# A minibinder against a Bacteroidia helix-turn-helix protein

The target was a helix-turn-helix domain-containing protein from Bacteroidia, and the sequence used may be one domain of it.

Target sequence: MENSGIAVITIPLQEWNDTKNMLKNINEKMSKLAGQEEKELLTPNEVCKMLKISRSTFQRHVIHGILEPVKVNQKKYSKIYVRRSEIENLMNEGKV

The starting design was a helical minibinder of 91 residues: SMLELADEIRKKAESLEEGVEEGSEEGKLLRSIIKDLQEFAPRLQRFFEEGGVDSFEAFQELKQMLERILQKVDRLRRERRRKREEEEENQ

Folding the sequences together gives this model.
């Protein structure tokens, strides 16, 4: 059985370190984004809890255009969401 | 390792994508970043396992992929910073 195993990689140390540092830099930047995430899109359940309404009232608000549904992906069974800013505006204005 | 870092970045991008409006600039950037990382990780793994015939050229291609990913991440950060600064005006 001829198993050559691992070939020796001849890349200058500086190039290797630069590439590793780039990955670390990308990961650090993504970590800051993830740790600073404010959930802009809310699920129907979250909206119901925030507005203290039933799920049927939520659906009525969507049908009547009081709440605008938003999709976040192209999946076949995509869920709808509502913008946090829209909910906050409704709460500030006393509309529910 | 570099593979672990790439996996961490992809997972974070996927988590952020779940909270972003479909069709938004942030959503497009996140999907593009995820796609690039999904291509990068197996190419990096093959690079180490196969020993890379023409190993310097193959490594340079991996580096170019990372540069593209970094550019997209920097664009994403600028978009999120602008939105956050707008929100912080009210505090």
């Amino acid at each position: 059985m001829e198993n050559s195993g691992i070939a020796v990689i001849t890349i200058p140390l500086q190039e290797w370190n630069d590439t590793k540092n780039m990955l670390k830099n990308i990961n650090e930047k993504m970590s800051k984004l993830a740790g600073q995430e404010e959930k802009e899109l809310l699920t129907p359940n979250e909206v119901c809890k925030m507005l203290k309404i039933s799920r049927s009232t939520f659906q009525r608000h969507v049908i009547h255009g009081i709440l605008e549904p938003v999709k976040v992906n192209q999946k076949k069974y995509s869920k709808i969401y509502v913008r946090r800013s829209e909910i906050e505006n409704l709460m500030n204005e006393g509309k529910v | 390792s570099m593979l672990e870092l790439a996996d961490e970045i992809r997972k974070k991008a996927e988590s952020l994508e779940e909270g972003v409006e479909e069709g938004s600039e942030e959503g497009k950037l996140l999907r593009s970043i995820i796609k690039d990382l999904q291509e990068f990780a197996p190419r990096l793994q093959r690079f180490f396992e196969e020993g890379g015939v023409d190993s310097f050229e193959a490594f340079q291609e991996l580096k170019q992929m990372l540069e593209r990913i970094l550019q997209k991440v920097d664009r994403l950060r600028r978009e999120r910073r602008r939105k956050r600064e707008e929100e912080e005006e009210n505090q």

The site ran mainly along a helical stretch of the target from Glu15 to Glu40, where nonpolar Trp16, Leu23, Ile26, Met30 and Leu33 lay among polar and charged residues. It also took in Ile11 and a strand around Asn73. All structures and effects on binding described here were computed, and none was measured. Each variant was made from the best design so far, called the template.

## Helix 3 and the target's Leu33 to Glu40

The first variant combined Glu8→Gln, Glu18→Gln and Arg80→His, and was predicted to bind about as tightly as the starting design. Gln8 kept the hydrogen bond to target Asn27, which an amide can make as well as a carboxylate, and position 18 still had no lasting contact. His80 lay against target Leu33, as the arginine had, and also against Glu37. The starting design remained the template.

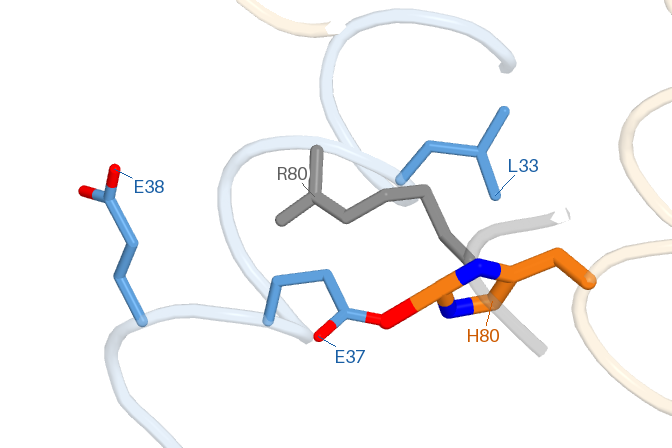
Arg80→His beside target Leu33, Glu37 and Glu38, with the old side chain gray, the new one orange and the target's residues blue. In every panel, a dashed line is a polar contact in that particular model; the description keeps to bonds found in a majority of the models.

Lys83→Arg alone left predicted affinity about level and was not kept. The lysine had only grazed target Glu40, and the arginine found no stable partner despite the acidic surface nearby.

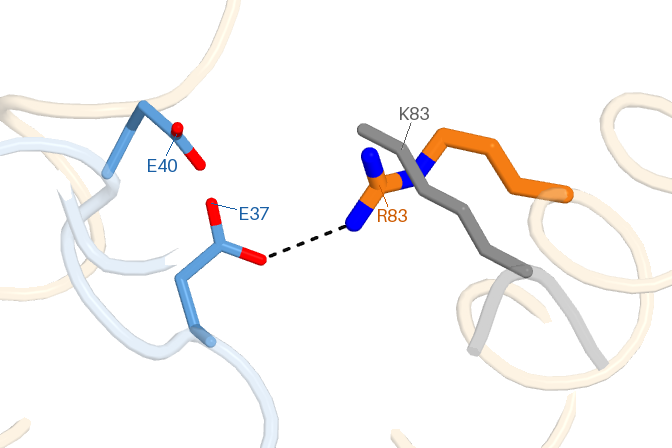
Lys83→Arg with target Glu37 and Glu40.

## Around the target's Lys29 and Met30

With Ala13→Ile, the binder was predicted to bind more weakly, and the substitution was dropped. Ala13 had just brushed target Met30, while the isoleucine could not be placed reliably. A larger, branched side chain may have lacked room there, although so uncertain a structure could not confirm this.

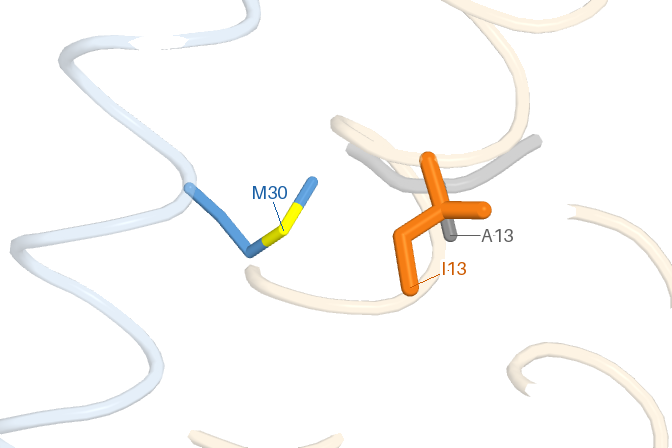
Ala13→Ile with target Met30.

Lys12→Val, Arg31→Ile and Arg77→Tyr together were expected neither to help nor to hurt. Val12 still touched target Met30 but lost the lysine's hydrogen bonds to Asn27 and Ser31, and binder position 31 stayed out of the interface. Tyr77 removed a positive charge from beside target Lys29 and hydrogen-bonded to that residue's backbone. Gains and losses may have cancelled, and the template was unchanged.

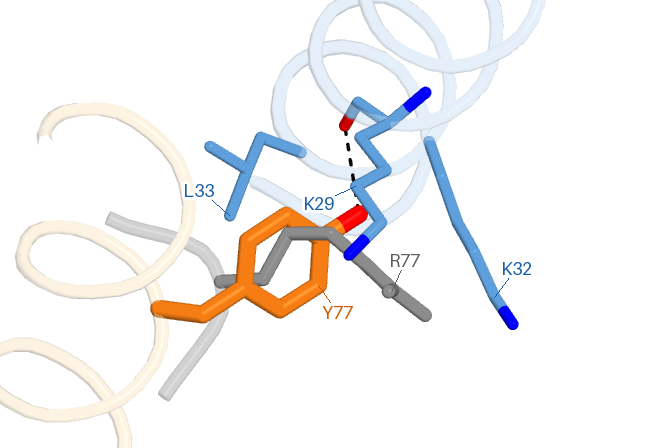
Arg77→Tyr with target Lys29, Lys32 and Leu33.

## The edges of the site

A variant carrying Glu18→Ile, Glu22→Gln, Gly51→Asp and Glu67→Leu had much the same predicted affinity as the template. Ile18 reached target Val72, while Gln22 lost the glutamate's contact with target Asn73, so the binder merely shifted its hold on the strand. Asp51 had no regular partner, and Leu67 met target Met22 as the glutamate had. None was retained.

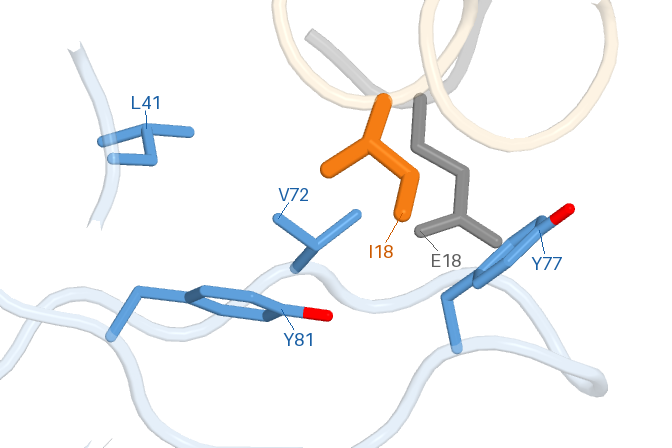
Glu18→Ile with target Leu41, Val72, Tyr77 and Tyr81, the old binder laid onto the new pose.

Arg80→Gln made no real difference to predicted binding and was set aside. The glutamine preserved the contact with target Leu33 and added a hydrogen bond to Glu37. Such a bond competes with water, which may explain why it counted for little.

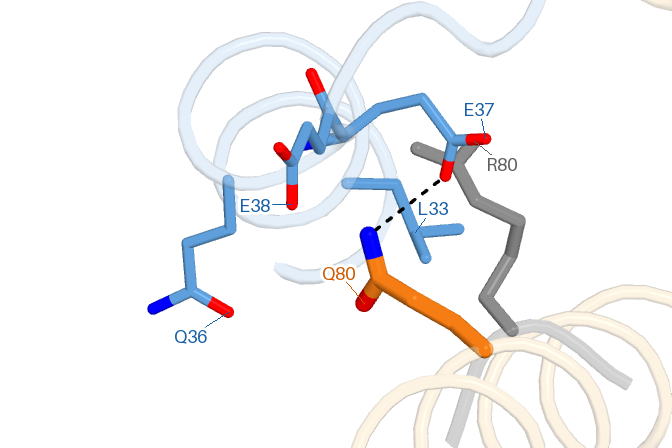
Arg80→Gln with target Leu33, Gln36, Glu37 and Glu38.

## From the target's Ile9 to Asn27

After Glu18→Gln, Glu22→Asp and Phe48→Asn, predicted affinity was again about the same, and the template stood. Neither Gln18 nor Asp22 held on to the target. Asn48 only skimmed target Trp16, where the phenyl ring had rested, and binder Lys63 lost its salt bridge to target Glu15. These contacts therefore appeared dispensable in this setting.

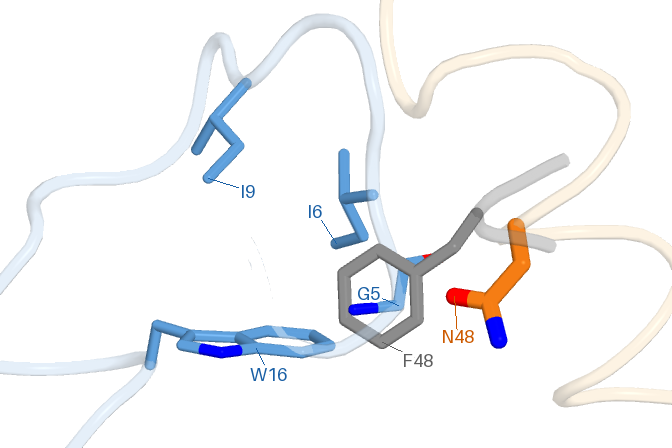
Phe48→Asn with target Gly5, Ile6, Ile9 and Trp16.

The combination of Leu5→Glu, Phe47→Leu, Glu50→Arg and Arg80→Lys was predicted to bind about as well as the template and was not adopted. Glu5 kept the leucine's contacts with target Leu23, Lys24 and Asn27, adding a hydrogen bond to Asn27. Position 47 moved from target Ile11 to target Ile9, Arg50 brushed target Ala7, and Lys80 formed a salt bridge with target Glu37. The new polar contacts brought no evident net benefit.

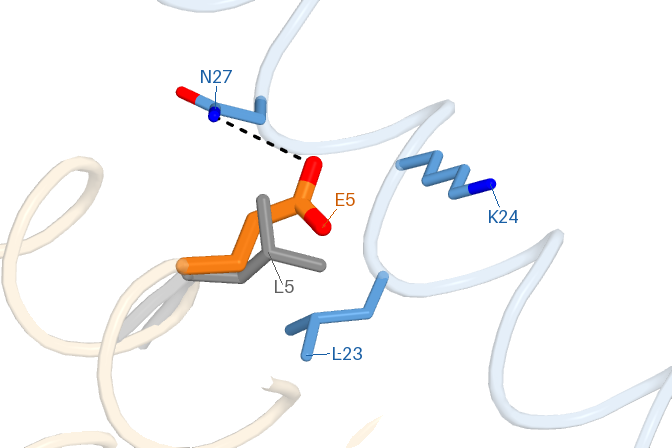
Leu5→Glu with target Leu23, Lys24 and Asn27.

## Helix 1 and the target's Ala34

Ser15→Phe was predicted to bind more tightly, and this variant became the template. The serine had made no lasting contact, whereas the ring lay against target Ala34, Glu37, Glu38 and Val72. It probably helped by burying nonpolar surface between the target's helix and strand. That apparently outweighed contacts lost elsewhere, including binder Leu66 with target Met22.

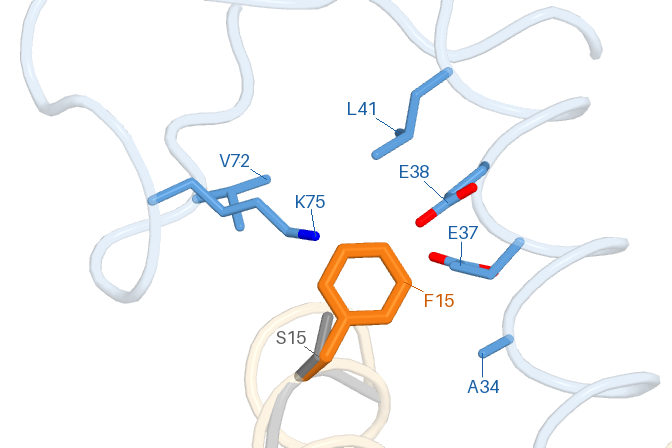
Ser15→Phe with target Ala34, Glu37, Glu38, Leu41 and Val72, the old binder laid onto the new pose.

## Along the target's helical face

On the Phe15 template, Glu18→Met, Gly51→Glu and Phe59→Trp were expected to have little net effect and were not kept. Met18 settled against target Val72, which the glutamate had only grazed, and Glu51 found no partner. Trp59 covered target Ile11, Trp16 and Thr19 as the phenylalanine had, gaining a hydrogen bond to Thr19 but losing Glu15.

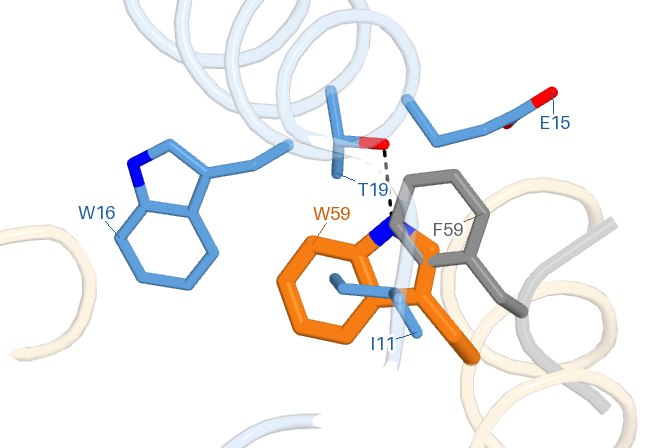
Phe59→Trp with target Ile11, Glu15, Trp16 and Thr19.

Lys12→Gln, Phe59→Val, Leu66→Ile and Glu67→Phe also left predicted affinity roughly where it was. Gln12 kept the hydrogen bond to target Ser31 but not the one to Asn27. The smaller Val59 let go of target Ile11 and Thr19, while Ile66 picked up target Thr19 and Met22, perhaps in compensation. Phe67 touched target Met22 as the glutamate had. The template did not change.

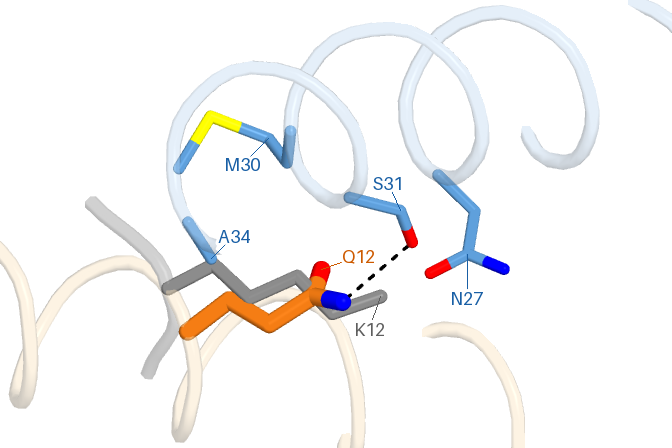
Lys12→Gln with target Asn27, Met30, Ser31 and Ala34.

## Helix 1 and the target's strand

By itself, Glu18→Gln was expected neither to help nor to hurt, and it was set aside. Faint contacts with target Val72 and Asn73 gave way to equally faint ones with Val70, Lys71 and Gln74. Removing the charge did not seem enough to engage the strand.

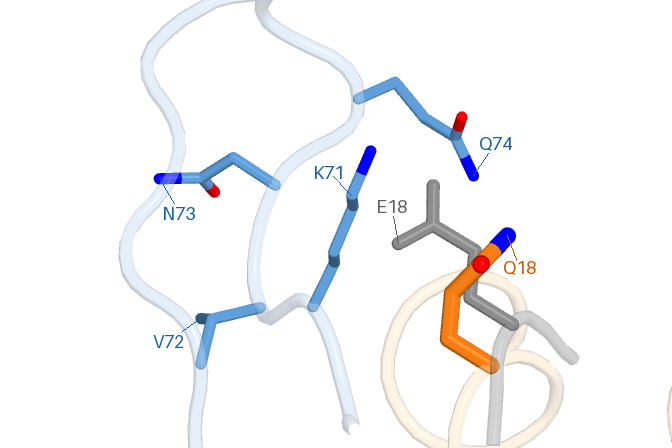
Glu18→Gln with target Lys71, Val72, Asn73 and Gln74.

When Glu18→Gln came with Gly19→Leu and Phe56→Tyr, predicted affinity was higher, and all three entered the template. Leu19 kept the glycine's backbone hydrogen bond to target Arg83 and added a side chain against target Glu37 and Leu41. Gln18 now rested on target Val72 and Asn73, hydrogen-bonding to the Asn73 backbone. Tyr56 gained packing and a hydrogen bond with target Glu15, where the phenylalanine had no stable contact. Since Gln18 alone had been neutral, the gain probably required Leu19, Tyr56 or both.

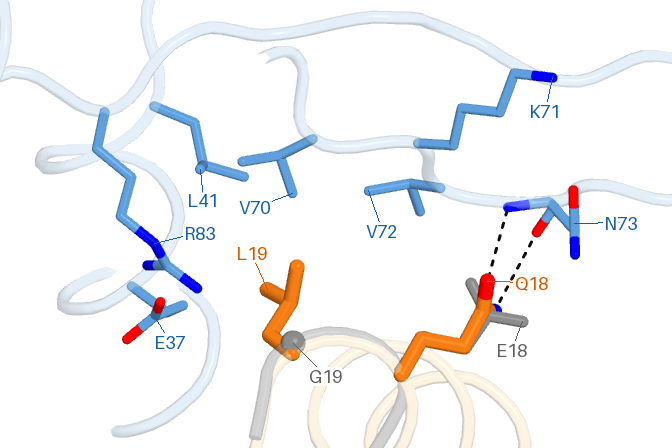
Gly19→Leu and Glu18→Gln with target Glu37, Leu41, Val72, Asn73 and Arg83.

## The target's Asn27 and its acidic patch

A variant with Leu5→Glu, Phe48→Leu, Arg80→His and Lys83→Arg was predicted to bind more tightly and replaced the template. Glu5 again added a hydrogen bond to target Asn27, and Leu48 stayed on target Trp16. His80 exchanged the arginine's salt bridge to target Glu37 for a hydrogen bond, and lay against target Leu33, Gln36 and Glu37. Binder Arg83 took over that salt bridge, while binder Arg84 gained one to target Glu40.

A better match to this acidic patch was a plausible cause, but no substitution could be singled out. Lys83→Arg had been neutral alone on the starting design, and Glu5 and His80 had each appeared in neutral combinations, so context may have mattered.

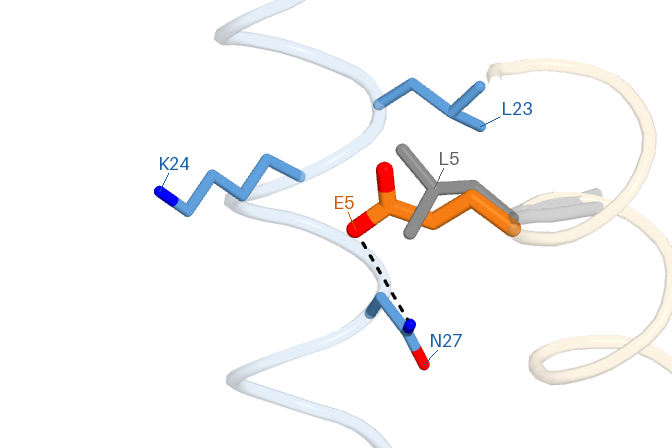
Leu5→Glu with target Leu23, Lys24 and Asn27.

## Helix 1 between the target's Met30 and Val72

Ala13→Gln, Phe15→Tyr and Leu44→Glu gave far lower predicted affinity and were discarded. Tyr15 kept target Ala34 but lost Glu38, Leu41 and Val72. Binder Gln18 and Leu19 also came away from target Val72 and Leu41, respectively. Gln13 and Glu44 lacked their predecessors' light contacts with target Met30 and Trp16. Each substitution added polarity near nonpolar surface, and any of them could have unseated helix 1.

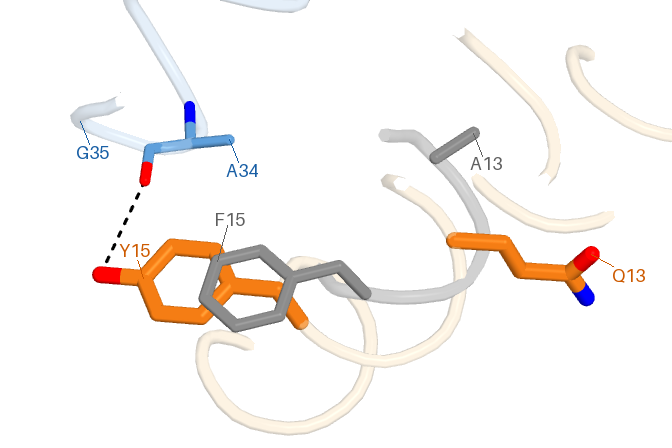
Phe15→Tyr and Ala13→Gln with target Ala34 and Gly35, the old binder laid onto the new pose.

Ala13→Ile, Leu19→Tyr and Leu70→Ile together were expected to hurt severely, so the template was retained. Tyr19 reached target Val70 and Val72 but lost the backbone hydrogen bond to target Arg83. Binder Phe15 lost target Leu41 and Val72, suggesting that the rings competed for space. Ile70 no longer met target Lys29. Ile13 only brushed target Met30, but it had lowered predicted affinity alone and may have contributed here too.

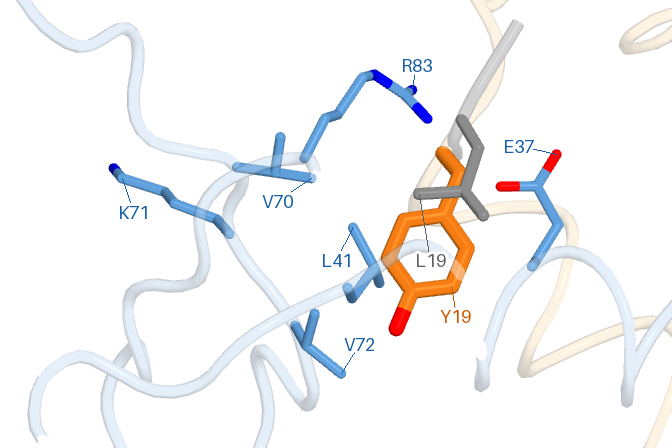
Leu19→Tyr with target Glu37, Leu41, Val70, Val72 and Arg83.

## The whole interface

The best design carried Leu5→Glu, Ser15→Phe, Glu18→Gln, Gly19→Leu, Phe48→Leu, Phe56→Tyr, Arg80→His and Lys83→Arg. It was predicted to bind far more tightly than the starting design, and its interface was modelled with confidence.

Final sequence: SMLEEADEIRKKAEFLEQLVEEGSEEGKLLRSIIKDLQEFAPRLQRFLEEGGVDSYEAFQELKQMLERILQKVDRLRREHRRRREEEEENQ

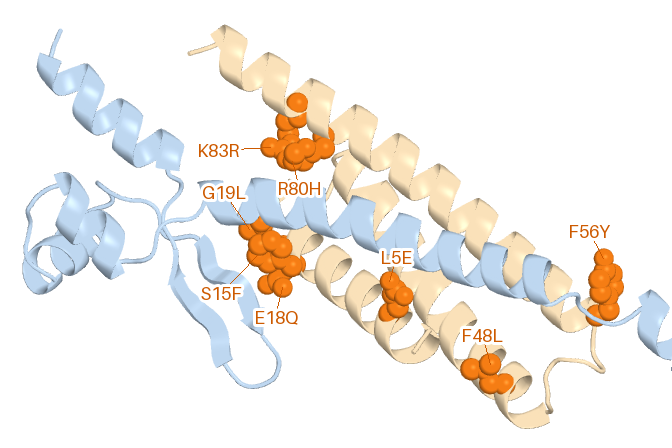
The final complex, with the target pale blue, the binder pale orange and the side chains that differ from the start as orange spheres.

The predictions favored a largely nonpolar face along the target's helix. Binder Met2, Phe47 and Phe59 surrounded target Trp16, while binder Ile9, Leu16, Leu66, Ile69, Leu70, Val73 and Leu76 covered the stretch from target Met22 to Ala34. Polar side chains lined this face: binder Glu5, Glu8 and Lys12 hydrogen-bonded to target Asn27, and binder Asp74 paired with target Lys29. Binder positions 12, 48, 59 and 67 tolerated varied side chains in the combinations tried.

The clearest preference was for phenylalanine at binder position 15, spanning target Ala34, Leu41 and Val72. As parts of combinations, the predictions also favored leucine at 19 beside glutamine at 18, and histidine at 80 with arginines at 83 and 84 facing the target's Glu37 and Glu40. They disfavored replacing the small Ala13 with isoleucine. Glutamine at 13, tyrosine at 15 or 19, glutamate at 44 and isoleucine at 70 also warranted caution, although none was tested alone. An extra surface hydrogen bond was not enough by itself to raise predicted affinity.